Interviewer: How does the starting design, a 73-residue minibinder, sit on its target, an HMG box domain-containing protein from Heteroderinae?

The target sequence is: MSHSTSEYNELDEPKPAQTSFFLWMNENREKFYEPGMTQADVAKAAGAEWRRMPESEKAKWGQKSAEDKERFAQELSEQRERQHEAE

The starting design is: DVVIVVDIDDEDDVEVFIDAVMFIIENSGTMTTTSIRTMTSTITKLLRKNKNKKIRRSARYVLRRLRRLLRRQ

Predicted complex (target, then binder):
Amino acid sequence: MSHSTSEYNELDEPKPAQTSFFLWMNENREKFYEPGMTQADVAKAAGAEWRRMPESEKAKWGQKSAEDKERFAQELSEQRERQHEAE
Amino acid sequence: DVVIVVDIDDEDDVEVFIDAVMFIIENSGTMTTTSIRTMTSTITKLLRKNKNKKIRRSARYVLRRLRRLLRRQ
């Protein structure tokens, strides 16, 4: 391994489970883009719409988020095994 | 400069904010040092006040990403 091994140790932490909002925002992001918008403008517009959405519409994204929680739990378990083996 | 308002006492608002920052990080090619510093300051404030383990985990992850970007400035 090169000198960048320490960066891999910092990147060995799994990405936290994606929320319902994050998954929805990524699926729907194209409808928020308009000429001149920054990514911050896009995220602000998406957040405002999410806050107005009824819970019934948010619920299907809750299931997708629950599936990602399983991915996160699996990756976290694998990280802990690697740390124990390195001890 | 990024202007995103967050109600620190509203955990749904805090969660949306953290996700918005992550979205910006993943989708912006170049960010100004001022924008990165502003987001870093806000996330640090959230970590000081929020006790929710899920929120704190996400905030720490985002903060780590922001600090890496600052080192490249």

Designer: The structures are computed, and every change in binding is judged by prediction rather than measured at the bench. In the binder's first helix, Val16, Asp19 and Met22 cover the target's Phe21 and Phe22, while Phe23 rests among target Met25, Arg29, Gln39 and Val42. In its third helix, Tyr61 lies against the target loop at Lys15 and Pro16.

Interviewer: Each trial builds on the best design so far, the incumbent. What does A20K do in the first helix?

Designer: It gives a far better predicted binder and becomes the incumbent. Ala20 only grazed target Phe21 and Ala43, whereas lysine packs against both, despite the like charge of target Arg51 nearby. That arginine trades its salt bridge with binder Asp13 for bridges with Glu11 and Asp12. Lysine's combination of a long stem and a positive tip may suit this spot.

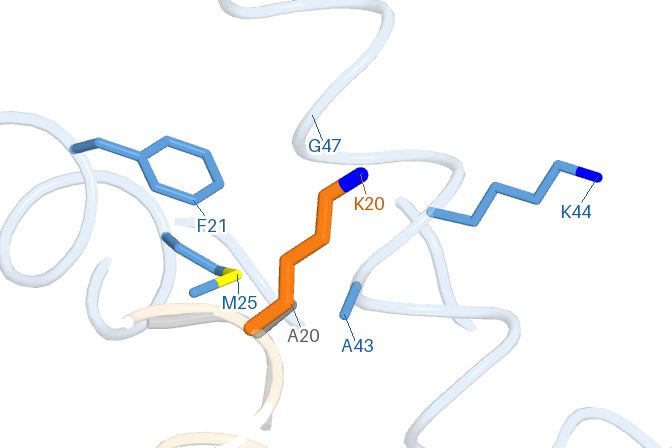
A20K near target Phe21 and Ala43, with the old side chain gray, the new one orange and target residues blue. Each close-up shows one of several predicted models, with close polar atoms joined by dashes; a bond that most other predictions lack is treated as absent in the text.

Interviewer: What about Y61D, in the third helix?

Designer: That change is expected to hurt, so it is dropped. Tyrosine lay against target Lys15 and Pro16, but aspartate hardly reaches Pro16. Binder Arg57 also leaves target Pro16 and Phe72, and binder Glu26 loses its salt bridge to target Lys15. A small acid probably cannot replace the ring's broad surface.

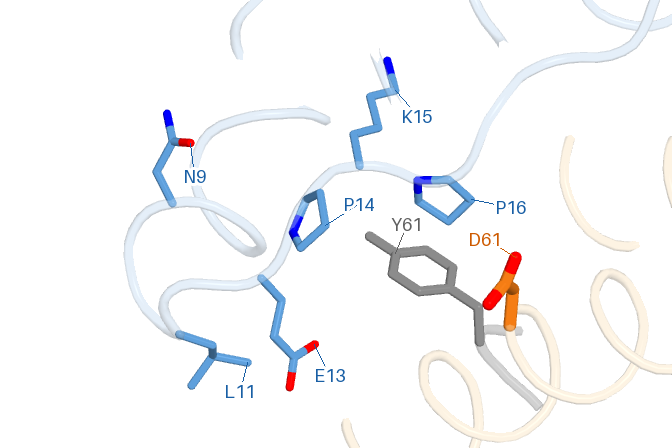
Y61D beside target Lys15 and Pro16.

Interviewer: And Y61Q?

Designer: It is a poorer predicted binder than the incumbent. Glutamine holds on to target Pro16 but not Lys15, again suggesting that this loop prefers an aromatic ring.

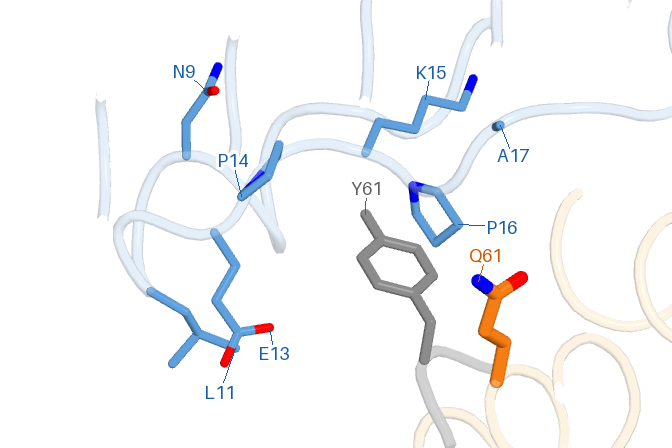
Y61Q beside target Lys15, Pro16 and Ala17.

Interviewer: How does I4H fare, in the binder's opening loop?

Designer: It is predicted to be harmless, with no gain to keep. Ile4 touched target Ala40 and histidine finds no lasting partner, so that contact looks dispensable.

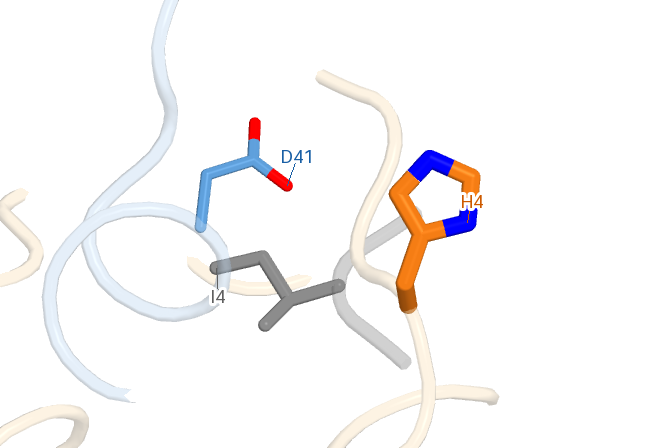
I4H near target Asp41, with the old binder laid onto the new pose.

Interviewer: What happens with E11K, a charge reversal in the first helix?

Designer: Predicted binding stays about level, and the incumbent stands. Glu11's salt bridge to target Arg51 disappears and lysine makes no stable contact. Binder Asp12 still pairs with that arginine, which may be enough.

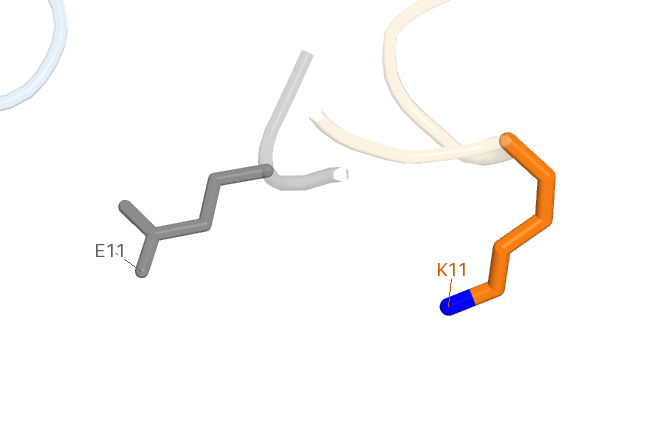
E11K with the old binder laid onto the new pose and no target residue close enough to draw.

Interviewer: And E11P+E26L, both in that helix?

Designer: Together they are predicted to be harmful. Proline gives up the bridge to target Arg51, as does binder Asp12. Leucine gives up Glu26's bridge to target Lys15 and merely brushes Phe22. Lost charge pairing is a plausible cause, but this trial cannot separate the two changes.

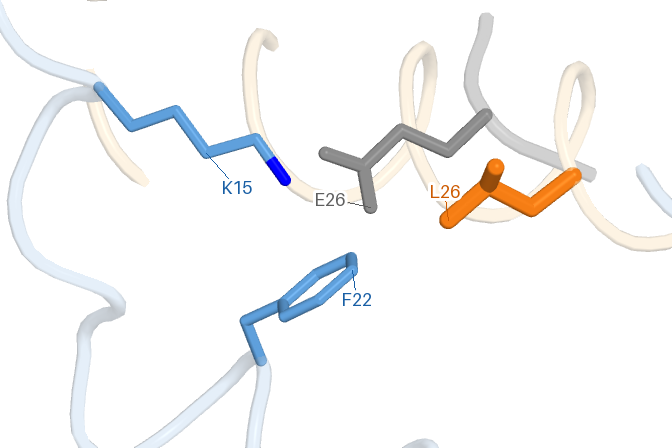
E26L near target Lys15 and Phe22.

Interviewer: What does V2I do in the opening loop?

Designer: It is expected to make little difference and is not kept. Val2 has no consistent contact in the incumbent. The larger isoleucine reaches target Ala40, but that small hydrophobic contact seems to add little.

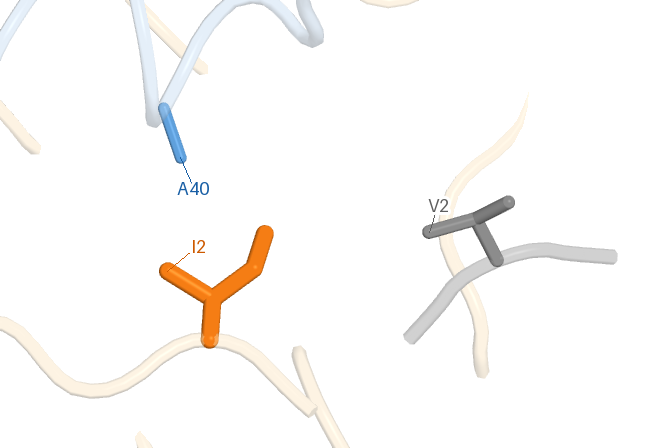
V2I near target Ala40, with the old binder laid onto the new pose.

Interviewer: How about E26K?

Designer: The result is a poorer predicted binder. A salt bridge with target Lys15 becomes a meeting of positive charges. The binder shifts, and its Glu11 and Asp12 part from target Arg51. An acid appears to suit position 26.

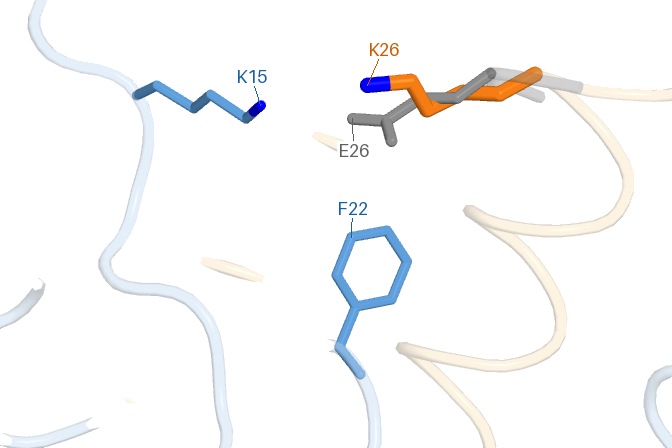
E26K near target Lys15 and Phe22.

Interviewer: And E11N?

Designer: This is predicted to be harmless, leaving the incumbent in place. Neutral asparagine lets go of target Arg51, further evidence that Glu11's bridge is optional.

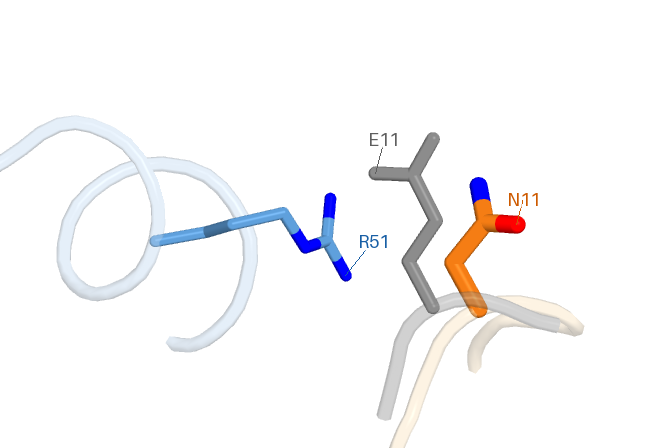
E11N near target Arg51.

Interviewer: What comes of K20G?

Designer: It is expected to hurt badly. Glycine loses lysine's packing against target Phe21 and scarcely meets Ala43, and the bridges to target Arg51 vanish. Having no side chain probably leaves a gap, and glycine can also loosen a helix.

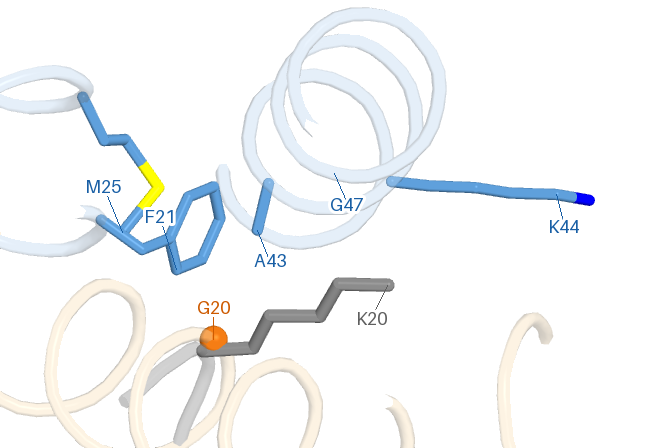
K20G facing target Phe21 and Ala43.

Interviewer: What about F23Y+S58E, in the first and third helices?

Designer: The pair is predicted to be harmful. Tyrosine keeps phenylalanine's contacts and adds a hydrogen bond to target Gln39. Glu58 skims target Pro16, as serine did, and now Thr19 too. The bridges to target Arg51 are lost, but the local contacts do not explain the decline or show which change is responsible.

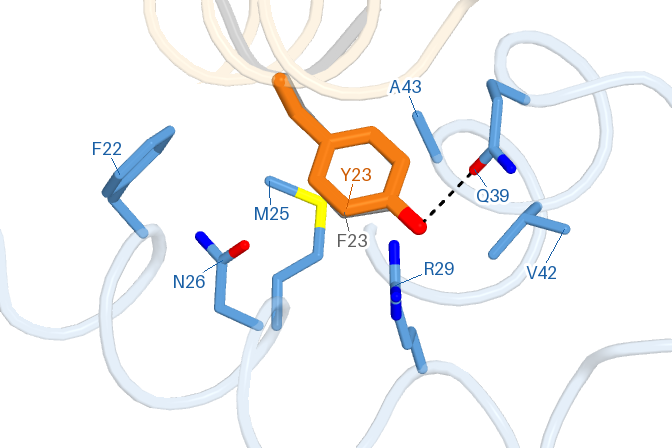
F23Y among target Met25, Arg29, Gln39 and Val42.

Interviewer: How does K20L compare with the incumbent?

Designer: It is a far poorer predicted binder. Leucine still meets target Phe21 and Ala43 and adds Met25, so hydrophobic packing alone seems insufficient. Binder Glu11 and Asp12 lose target Arg51, and binder Lys54 comes near the like charge of target Lys69.

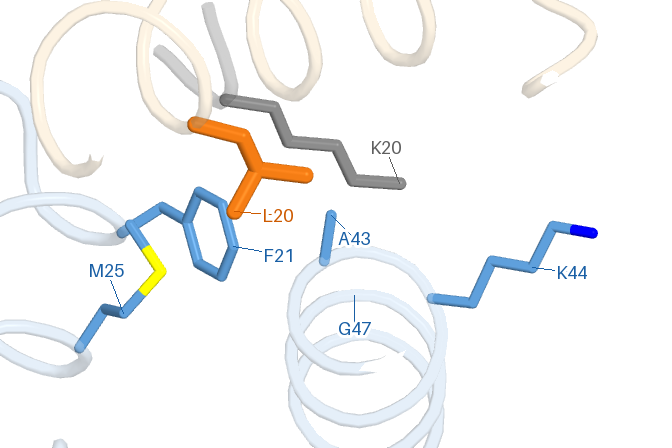
K20L facing target Phe21, Met25 and Ala43.

Interviewer: And K20E+Y61F?

Designer: That combination is predicted to be very harmful. Glutamate retains lysine's packing and forms a salt bridge with target Lys44, while phenylalanine preserves tyrosine's contacts with target Lys15 and Pro16. Target Arg51 switches back to binder Asp13. The other variants at position 20 make losing lysine the likelier cause, though neither change is isolated and the contacts give no clear reason.

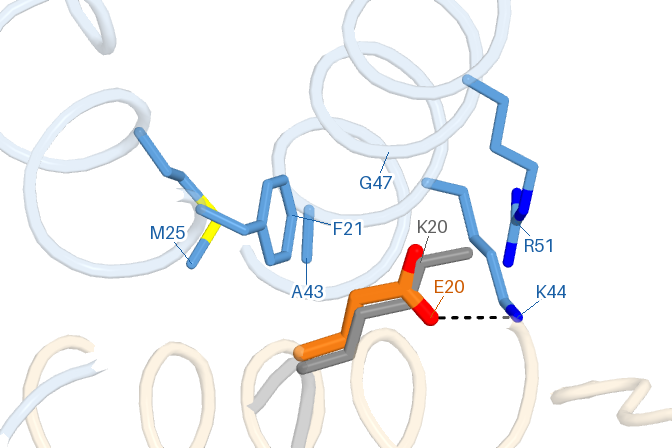
K20E near target Phe21, Ala43 and Lys44.

Interviewer: What does K54E+S58R do in the third helix?

Designer: It is expected to help, and both changes enter the incumbent. Where serine only grazed target Pro16, arginine lies against Pro16 and Thr19. Lys54 had no stable contact, while glutamate just reaches target Lys69. Added packing, a better charge match or both may account for the gain, which comes despite losing the bridges to target Arg51.

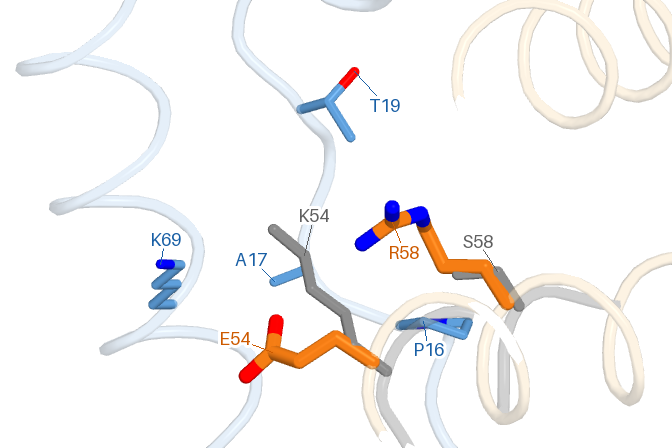
K54E+S58R with target Pro16, Thr19 and Lys69.

Interviewer: What about V16M, in the first helix?

Designer: It makes a better predicted binder and is carried forward. Valine met only target Phe21, while methionine also reaches Gly47, Trp50 and Arg51. Its longer, flexible side chain probably fills the space beside those aromatic rings more completely. Binder Asp13 also regains its bridge to target Arg51.

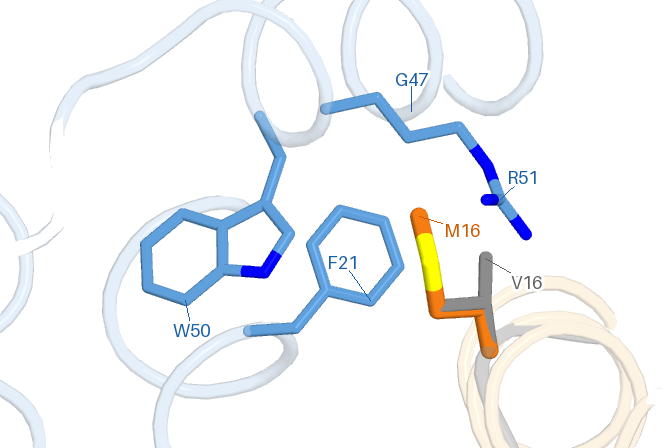
V16M among target Phe21, Gly47, Trp50 and Arg51.

Interviewer: And V3I+L46I, in the opening loop and second helix?

Designer: They are predicted to be harmless but are not adopted. Unlike valine, Ile3 makes a backbone hydrogen bond to target Lys44, which binder Ile4 now touches too, without evident benefit. Position 46 has no lasting target contact with either side chain.

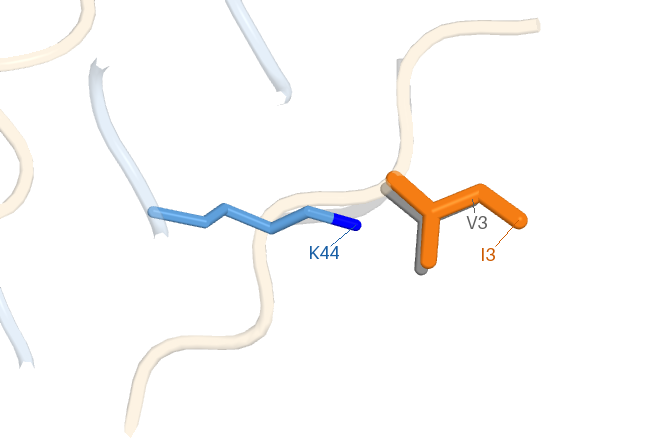
V3I near target Lys44.

Interviewer: How does V3I+D12E fare?

Designer: It is expected neither to help nor to hurt, so the incumbent stays. Ile3 now brushes target Lys44. Asp12 only skimmed target Arg51, and the longer glutamate adds equally faint contacts with Trp50 and Lys58. Binder Glu54 bridges to target Lys69, and binder Arg58 hydrogen-bonds to the backbone of target Ala17, yet these bring no apparent gain.

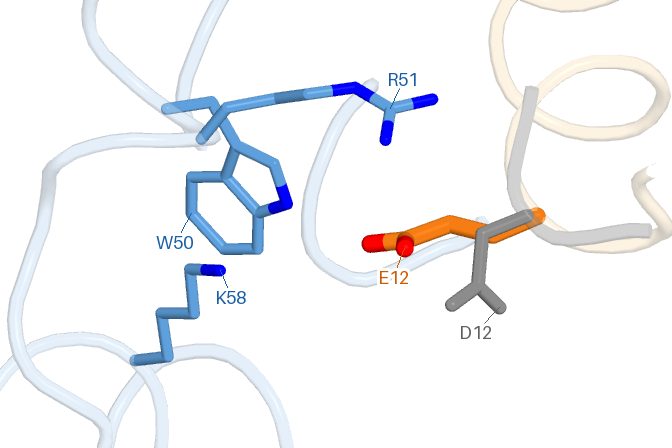
D12E near target Trp50, Arg51 and Lys58.

Interviewer: Which design is best overall?

Designer: The one carrying V16M+A20K+K54E+S58R. It is a far better predicted binder than the start, with a confidently modelled interface.

Its sequence is: DVVIVVDIDDEDDVEMFIDKVMFIIENSGTMTTTSIRTMTSTITKLLRKNKNKEIRRRARYVLRRLRRLLRRQ

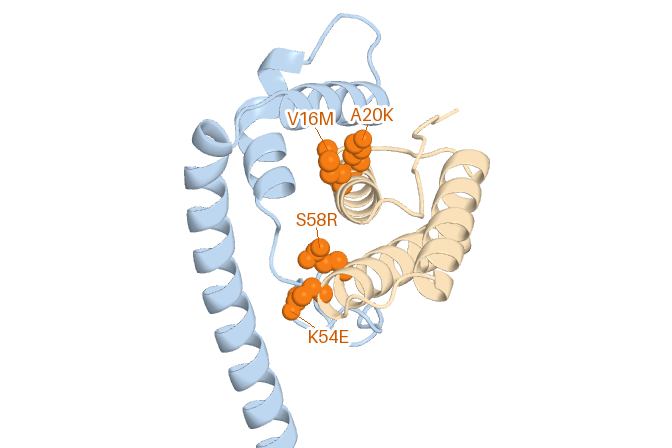
The whole final complex, with the target pale blue, the binder pale orange and side chains that differ from the start as orange spheres.

Interviewer: So what does this target want from a binder?

Designer: In the first helix, the predictions favor long, flexible side chains around target Phe21: methionine at binder position 16, reaching target Trp50, and lysine at 20, against target Ala43. Alanine, glycine and leucine at 20 all do far worse, though the contacts do not fully explain the preference. Binder Asp19, Met22 and Phe23 cover the neighboring surface, and position 26 favors an acid facing target Lys15.

In the third helix, they favor an aromatic ring at 61 over target Lys15 and Pro16, along with Glu54 and Arg58 taken as a pair. They argue against replacing Lys20, putting a positive charge at 26, or trading the ring at 61 for a smaller polar side chain. Extra contacts from the opening loop and a salt bridge from position 11 do little for predicted binding.